# Side-chain changes in an antibody Fv modelled against a bacterial Dabb family protein

Target, a bacterial Dabb family protein: MVEHIVMFKIKRNTPADKINSMTESLHGLKNKIPALIDMHAGVNFSHRNKGFDVMLVSRFRNKEDLKIYVDHPEHRKVIEETIQPIREDLIVGDLEY

Starting Fv, with each chain numbered sequentially: VH: QVQLQQSGAELMKPGASVKISCKATGYGAKYLEVAWVKQRPGHGLEWIGEIDSISGRTNYNEKFKGKATFTADTSSNTAYMQLSSLTSEDSAVYYCARNFVFAPRMEYWGQGTTLTVSS VL: DIQMTQTTSSLSASLGDRVTISCRASQDIDNDLNWYQQKPDGTVKLLIYYASRLHSGVPSRFSGSGSGTDYSLTISNLEQEDIATYFCQQDDSAPYTFGGGTKLEIK

Structure prediction before any mutation:
Amino acid sequence: MVEHIVMFKIKRNTPADKINSMTESLHGLKNKIPALIDMHAGVNFSHRNKGFDVMLVSRFRNKEDLKIYVDHPEHRKVIEETIQPIREDLIVGDLEY
Amino acid sequence: QVQLQQSGAELMKPGASVKISCKATGYGAKYLEVAWVKQRPGHGLEWIGEIDSISGRTNYNEKFKGKATFTADTSSNTAYMQLSSLTSEDSAVYYCARNFVFAPRMEYWGQGTTLTVSS
Amino acid sequence: DIQMTQTTSSLSASLGDRVTISCRASQDIDNDLNWYQQKPDGTVKLLIYYASRLHSGVPSRFSGSGSGTDYSLTISNLEQEDIATYFCQQDDSAPYTFGGGTKLEIK
């Protein structure tokens, strides 16, 4: 199993509807990308989040399926259209178990 | 389709600095992740490093720290590499290439910029 | 740093041949291996990523295989346009190092 975790720092004064569009589009990928077993996107409520206040956790069978997901046109579309315009920074964690 | 256009060939003296540009156009050109590569005749390809053009975060190959400096201008979709304190060892073809933000592979490449450093 | 080795620096082959180019990593790179084609005019294109995945628009006569430390690029039914130098690259751990290249010529 593989967990793909991304933490996002969002630009100041980003409207809440843009953040909701991002998280809704991420959740919608479960219905579009068979390699994606599960997706949870939302608020990083840790007091130690260092300004990375939005995050996702996603699950895959193995590293190959993660690579299929990363390159899937629907995933690239969500990244380019809903995330890159509003993010200031990101950190990625990939964990195998 | 992203297209990368690099600045033209440069002829420089030892000790000078040079700035090579990499402009992106086409669908998906906004919000570039950009890698830089050096090719000397007979030496293959060397990864110099990369820049996340949105955050400005860089990751340099240790071999090129102090030699190369990356910057990016998101308003013009242009990335830059400056090479400082030029020597004959810096004579090469330099490529820029686009990384997808979640993958370091270089999907689209610029045409290359030839740098000649002669005394 | 992870060292990438292409022991064959040049190959000659005939049109229609099947050609295999090898690449070895100094440690397990977990299929984080890319193949690039550099044409004589300097143009560079991605062919294969994640050891075996064909990049969009690349002819199906190109294929990649391997795992661990040993990887291969195969060109089936060799064509004139396949005259190029082929580089492997690992993208498992920075710095993302390249093999020395294999120059393919048509005899």
């Amino acid at each position: 199993m593989v967990e793909h975790i991304v933490m996002f720092k969002i630009k100041r004064n980003t409207p809440a509807d843009k953040i909701n569009s991002m998280t809704e589009s991420l959740h919608g990928l479960k219905n579009k990308i068979p390699a994606l077993i599960d997706m949870h996107a939302g608020v990083n409520f840790s007091h130690r989040n260092k300004g990375f206040d939005v995050m996702l956790v996603s699950r895959f069978r193995n590293k190959e399926d993660l690579k299929i997901y990363v390159d899937h046109p629907e995933h690239r579309k969500v990244i380019e259209e809903t995330i890159q315009p509003i993010r200031e920074d990101l950190i990625v964690g990939d964990l195998e178990y | 389709q992203v297209q990368l256009q690099q600045s033209g060939a440069e002829l420089m003296k030892p000790g000078a600095s040079v700035k090579i540009s990499c402009k992106a156009t086409g669908y998906g050109a906004k919000y570039l992740e950009v890698a830089w590569v050096k090719q000397r005749p007979g030496h293959g390809l060397e990864w110099i490093g990369e820049i996340d053009s949105i955050s400005g975060r860089t990751n340099y190959n240790e071999k090129f720290k102090g030699k190369a400096t990356f910057t990016a201008d998101t308003s013009s979709n242009t990335a830059y590499m400056q090479l400082s304190s030029l020597t004959s060892e810096d004579s090469a073809v330099y490529y820029c290439a686009r990384n997808f933000v979640f993958a370091p592979r270089m999907e689209y490449w610029g045409q290359g910029t030839t740098l000649t450093v002669s005394s | 740093d992870i060292q990438m080795t292409q022991t064959t620096s040049s190959l000659s082959a005939s049109l229609g041949d099947r050609v295999t180019i090898s690449c070895r990593a100094s440690q397990d790179i977990d299929n984080d291996l890319n193949w690039y084609q550099q044409k004589p005019d300097g143009t560079v294109k991605l062919l294969i990523y994640y050891a075996s995945r064909l990049h969009s628009g690349v002819p199906s006569r190109f294929s990649g295989s391997g795992s661990g430390t040993d990887y291969s690029l195969t060109i089936s039914n060799l064509e004139q346009e396949d005259i190029a130098t082929y580089f492997c690259q690992q993208d498992d751990s920075a710095p993302y190092t390249f093999g020395g290249g294999t120059k393919l010529e048509i005899k």

All structures and effects on binding described here come from computer modelling, and none has been measured.

## CDR-H2 and the light-chain framework

The first mutant carries heavy-chain p.Arg57Trp in CDR-H2. In the starting design, which serves as the initial baseline, Arg57 rests against the target's strand residue Asp89 and forms a salt bridge with it. Predicted binding is much weaker. Tryptophan finds no stable partner, and CDR-H3 shifts as well: heavy-chain Phe100 loses target Val70 and His75, while heavy-chain Phe102 exchanges target Val6 for Leu90. A neutral indole cannot offset a carboxylate's charge, and losing this anchor probably unsettles the wider interface.

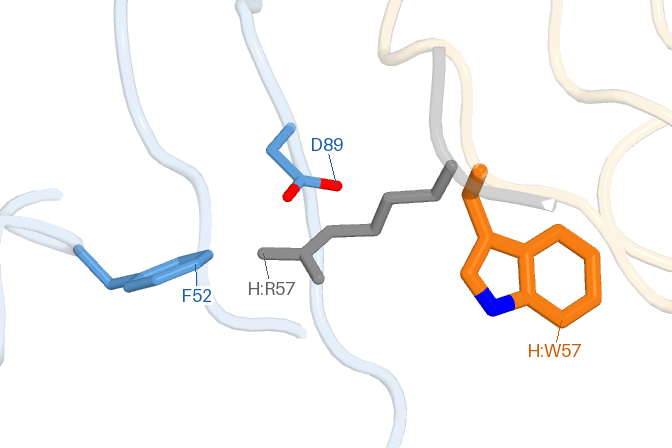
Heavy-chain p.Arg57Trp near target Phe52 and Asp89, with the old side chain in gray, the new one in orange and target residues in blue. Each close-up shows one of several predicted models, with close polar atoms joined by dashes; the discussion ignores those that don't recur across predictions.

Light-chain p.Tyr49Asn alters a framework tyrosine that lies against target Asp71, on a helix, and hydrogen-bonds to it. Predicted binding is essentially unchanged, and the baseline is retained. The shorter asparagine only grazes Asp71, suggesting that the tyrosine's contact contributes little.

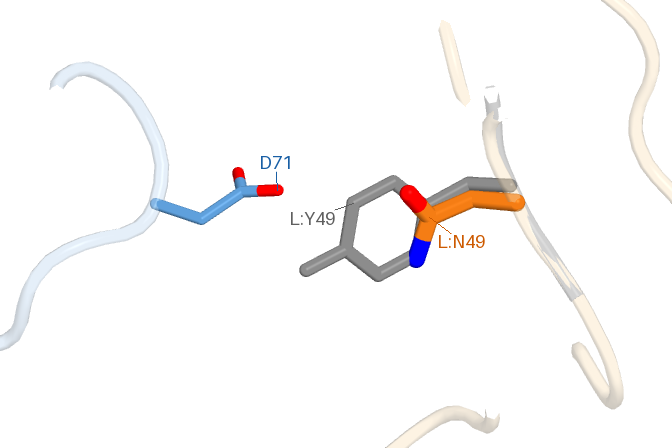
Light-chain p.Tyr49Asn beside target Asp71.

Back in CDR-H2, heavy-chain p.Asp52Ser replaces an aspartate that pairs with Arg87 in a target loop, while sitting near the like charge of target Asp89. This mutant is expected to be a much weaker binder. It cannot be placed reliably on the target, so its contacts are unknown. The attraction to Arg87 plausibly outweighs any repulsion from Asp89, and a serine hydroxyl is a poor substitute for the charge.

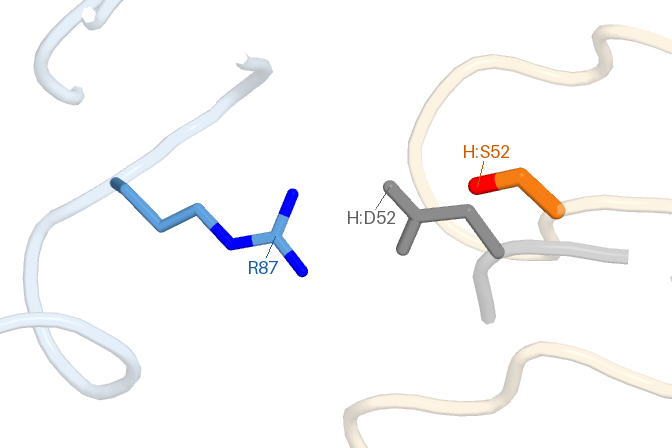
Heavy-chain p.Asp52Ser beside target Arg87.

## CDR-H3 and the neighbouring CDR-H2

Heavy-chain p.Glu107Gln affects a CDR-H3 glutamate that forms a salt bridge with the target's helical Arg76 and lies close to its acidic Asp71. Predicted binding is far weaker, and no dependable arrangement of the complex emerges. Because glutamine keeps nearly the same shape, the missing negative charge is the likely cause.

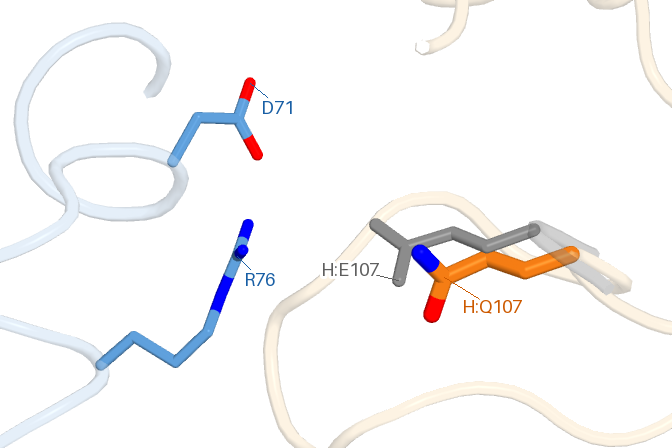
Heavy-chain p.Glu107Gln with target Asp71 and Arg76.

Heavy-chain p.Glu107Tyr substitutes an aromatic side chain for that same partner of target Arg76. The result is expected to be a much weaker binder than the baseline. Tyrosine hydrogen-bonds to target Asp71, but the salt bridge is gone and heavy-chain Phe100 withdraws from target Val70 and His75. Together, the two neutral replacements suggest that this position needs an acid, for which a new hydrogen bond does not compensate.

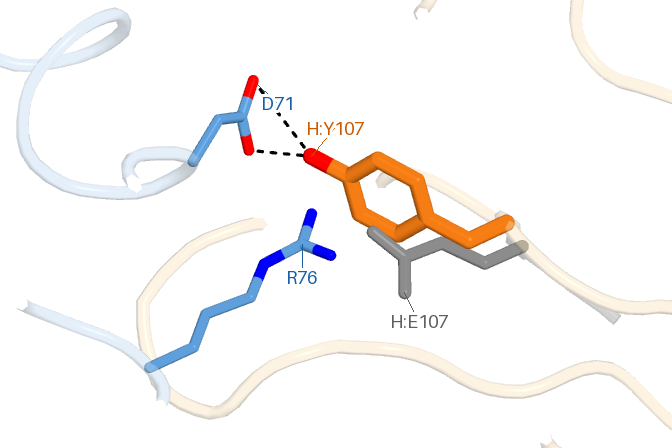
Heavy-chain p.Glu107Tyr with target Asp71 and Arg76.

The next mutant combines heavy-chain p.Ile54Val + p.Phe102Trp. Ile54, in CDR-H2, lies against target Gln84, Arg87 and Glu88, while Phe102, in CDR-H3, sits among target Val6, His75, Ile79 and Val92. Predicted binding is much weaker for the pair. Valine reaches only Arg87, and tryptophan keeps Ile79 but otherwise moves to target Phe8 and Leu90. Heavy-chain Phe100 also loses target His75. The smaller valine may cover too little surface, or the larger ring may fit poorly between helix and strands, but the two effects cannot be separated.

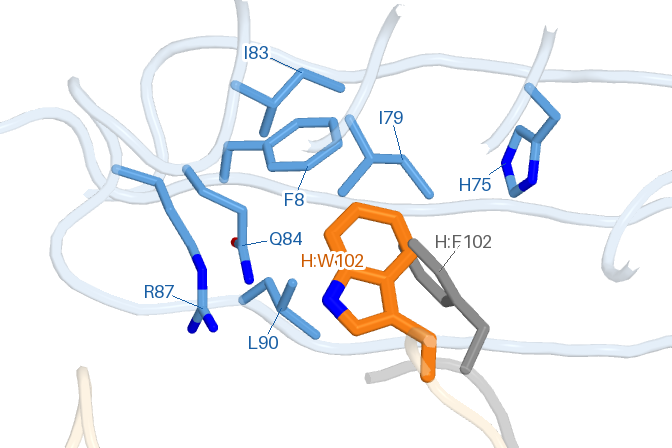
Heavy-chain p.Phe102Trp among target Phe8, His75, Ile79, Ile83, Gln84, Arg87 and Leu90.

Heavy-chain p.Arg105Ser shortens a CDR-H3 residue that forms a salt bridge with target Asp71 but also approaches the positive target Arg76. Predicted binding stays about the same, and the change is not adopted. Serine makes no lasting contact, while heavy-chain Phe102 adds target Val70 and Leu90. The arginine's attraction and repulsion may roughly cancel, or the added packing may make up for its loss.

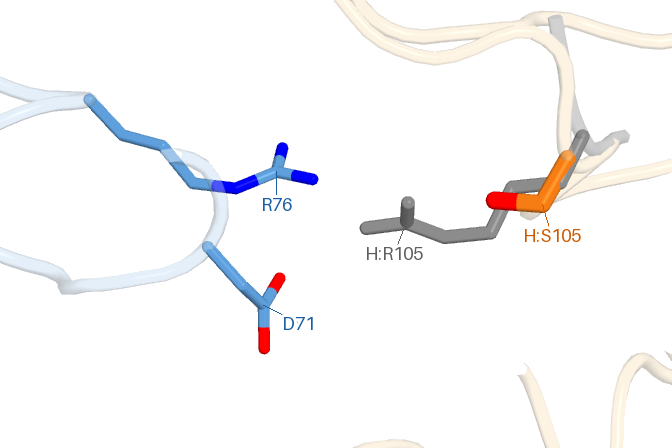
Heavy-chain p.Arg105Ser near target Asp71 and Arg76.

In heavy-chain p.Ile54Leu, the isoleucine touching target Gln84, Arg87 and Glu88 becomes its isomer. The mutant is expected to bind about as well as the baseline, which remains the starting design. Leucine keeps Gln84 and Arg87 but lets go of Glu88. An aliphatic group of this size seems sufficient to cover the nonpolar portions of these long polar side chains.

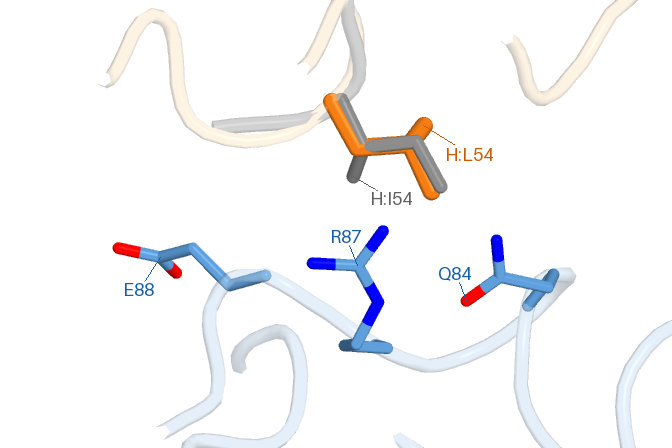
Heavy-chain p.Ile54Leu against target Gln84, Arg87 and Glu88.

## CDR-H3 along the helical face

At the base of CDR-H3, heavy-chain p.Arg98Tyr replaces an arginine that forms a salt bridge with the target's helical Glu80. Predicted binding is stronger, and this mutant becomes the baseline. Tyrosine only brushes target Arg76 and Glu80, so its direct contacts do not explain the gain. One possibility is that it removes an unfavorable positive charge near Arg76, which Arg98 approaches in some earlier mutants.

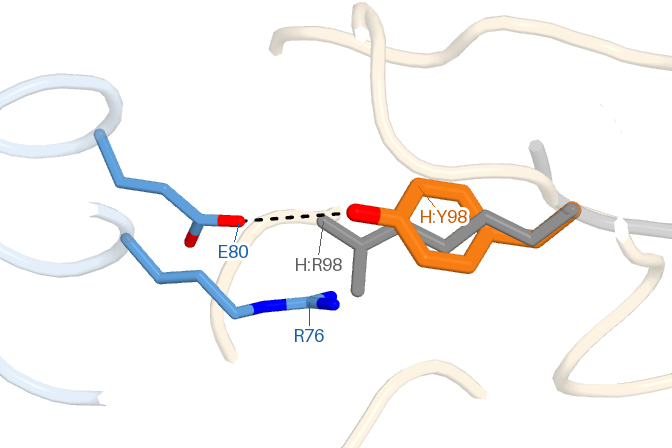
Heavy-chain p.Arg98Tyr near target Arg76 and Glu80.

Heavy-chain p.Phe100Asp exchanges the ring that lies across target Val70, His75, Arg76 and Ile79 for a small acid. The mutant is expected to be a far weaker binder, and the model offers no trustworthy placement for it. Although Arg76 could in principle attract an aspartate, this helical patch is largely nonpolar. The change probably removes important packing and puts a charge where it is costly to bury.

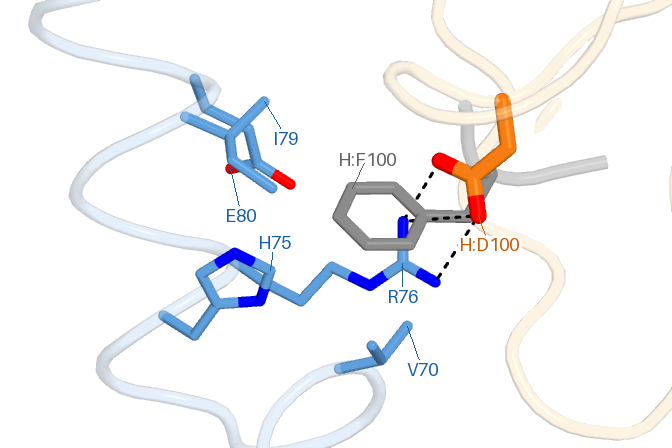
Heavy-chain p.Phe100Asp with target Val70, His75, Arg76, Ile79 and Glu80.

Heavy-chain p.Met106Pro concerns a CDR-H3 methionine with no persistent contact with the target. Predicted binding is stronger, so the proline joins Tyr98 in the baseline. Proline does not engage the target either, but heavy-chain Tyr27 in CDR-H1 now reaches target Glu80, and heavy-chain Phe102 extends to target Leu90. The effect is presumably indirect: proline restricts the backbone and may hold the loop in a shape that suits the surface.

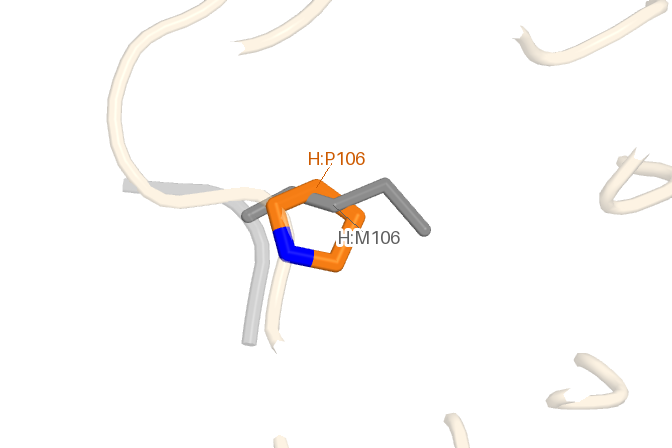
Heavy-chain p.Met106Pro, with no target residue near enough to be drawn.

Heavy-chain p.Arg105Tyr returns to the arginine that pairs with target Asp71 beside target Arg76. This mutant is expected to be a weaker binder than the baseline. Tyrosine hydrogen-bonds to Arg76, but heavy-chain Tyr98 loses a hydrogen bond that it makes to target Glu80 in the current baseline, and heavy-chain Phe102 leaves target His75 while gaining Val70. Since serine is tolerated here in the starting design, the rigid ring disturbing its neighbours is a likelier explanation than the lost salt bridge alone.

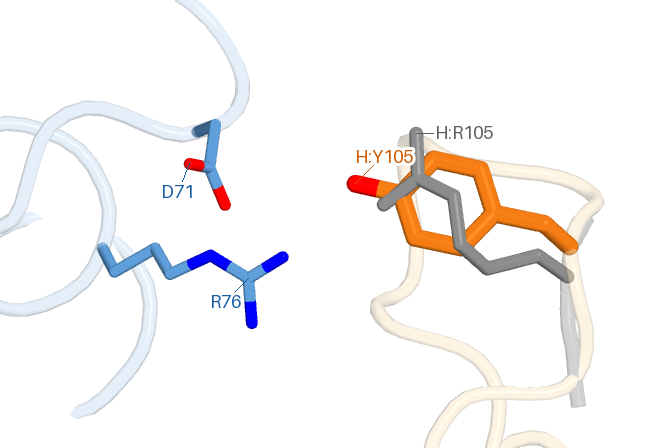
Heavy-chain p.Arg105Tyr with target Asp71 and Arg76.

## The surfaces around target Arg87 and Asp71

Heavy-chain p.Asp52Tyr + p.Ile54Asp alters both the aspartate paired with target Arg87 and the isoleucine resting on target Gln84, Arg87 and Glu88. Predicted binding is much weaker, and the position of the Fv becomes uncertain. An acid at position 54 apparently cannot stand in for the one at 52, perhaps because it would lie near target Glu88. The outcome agrees with that of heavy-chain p.Asp52Ser, although neither change here can be blamed individually.

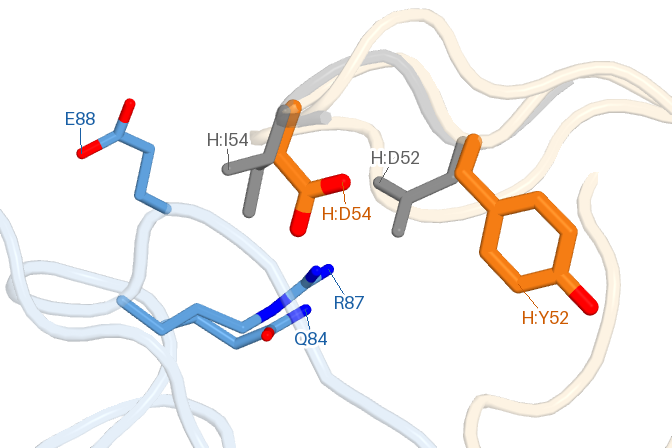
Heavy-chain p.Asp52Tyr + p.Ile54Asp, overlaid on the baseline complex, with target Gln84, Arg87 and Glu88.

Another mutant pairs heavy-chain p.Asn99Thr + light-chain p.Tyr49Asn. Asn99, in CDR-H3, has no regular partner on the target, and Tyr49 leans on target Asp71. The combination is expected to be a stronger binder, and both changes enter the baseline. Thr99 likewise makes no stable contact, Asn49 scarcely reaches Asp71, and heavy-chain Glu107 moves near that like charge, none of which accounts for the gain. The earlier neutral result for the light-chain change hints that threonine helps, perhaps through loop shape. However, that result comes from a different baseline, and threonine is not tested alone.

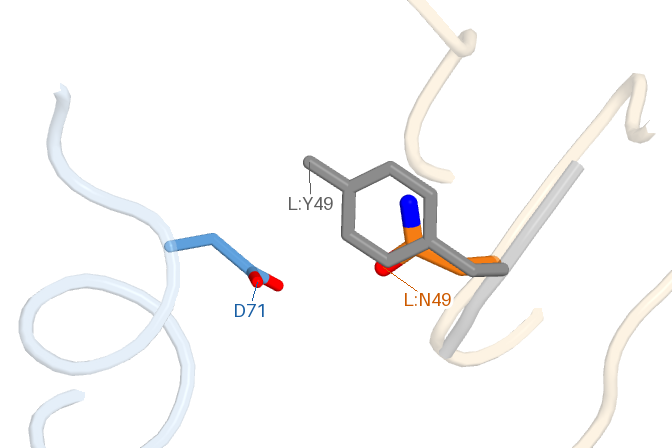
Light-chain p.Tyr49Asn next to target Asp71.

Heavy-chain p.Ile54Trp places a large aromatic group where isoleucine meets target Gln84, Arg87 and Glu88. Predicted binding is weaker, and the baseline stands. Tryptophan abandons these residues for target Lys11, while heavy-chain Phe102 picks up target His4. Given that leucine is accepted, the indole is probably too bulky to settle in the same place.

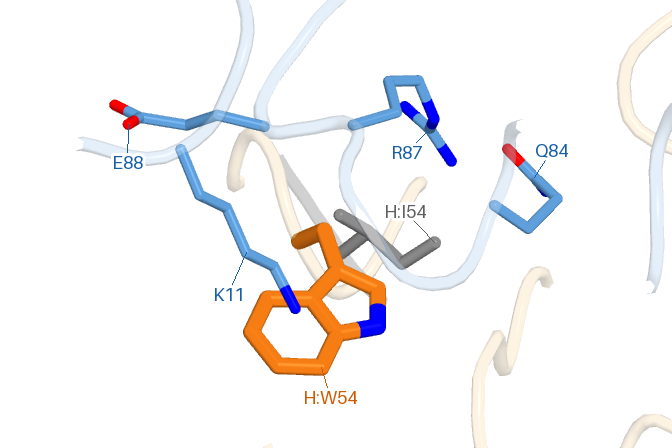
Heavy-chain p.Ile54Trp with target Lys11, Gln84, Arg87 and Glu88.

## The resulting complex

The best design carries heavy-chain p.Arg98Tyr + p.Asn99Thr + p.Met106Pro together with light-chain p.Tyr49Asn. It is expected to be a much stronger binder than the starting Fv, and its interface is modelled with confidence.

Final sequence: VH: QVQLQQSGAELMKPGASVKISCKATGYGAKYLEVAWVKQRPGHGLEWIGEIDSISGRTNYNEKFKGKATFTADTSSNTAYMQLSSLTSEDSAVYYCAYTFVFAPRPEYWGQGTTLTVSS VL: DIQMTQTTSSLSASLGDRVTISCRASQDIDNDLNWYQQKPDGTVKLLINYASRLHSGVPSRFSGSGSGTDYSLTISNLEQEDIATYFCQQDDSAPYTFGGGTKLEIK

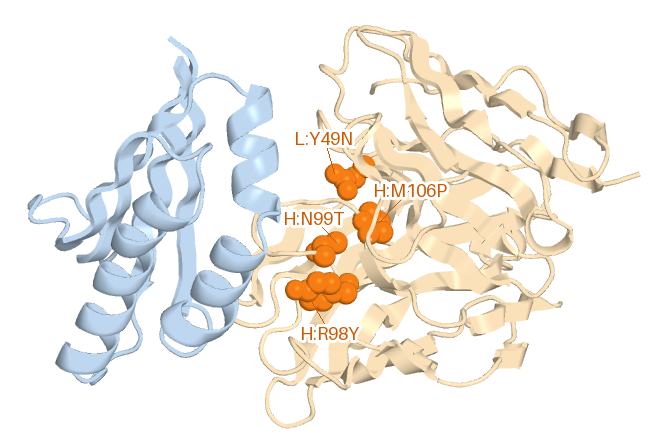
The whole final complex, with the target in pale blue, the Fv in pale orange and side chains that differ from the start as orange spheres.

## What the target wants from a binder

The predictions favor aromatic packing by CDR-H3, flanked by matched charges. Heavy-chain Phe100 covers target Val70, His75, Arg76 and Ile79, and heavy-chain Phe102 bridges target His75 and Ile79 to the strand residues Val6, Leu90 and Val92. Around them, the model prefers acids at heavy-chain positions 52 and 107, facing target Arg87 and Arg76, and arginine at heavy-chain 57, facing target Asp89. Heavy-chain 54 suits a medium-sized aliphatic residue, either isoleucine or leucine. Heavy-chain Glu33 also pairs with target Arg87, and light-chain Asp30, Asp32 and Arg53 pair with target Lys63, Lys67 and Glu64, respectively, although these positions are untested.

Not every salt bridge is needed: the predictions favor tyrosine over arginine at heavy-chain 98 and tolerate serine at 105. They also favor proline at heavy-chain 106, and heavy-chain Thr99 together with light-chain Asn49, none of which makes substantial contact with the target. They argue against neutralizing heavy-chain 52, 57 or 107, placing an acid at 100, introducing bulky aromatic rings at 54 or 105, and combining valine at 54 with tryptophan at 102.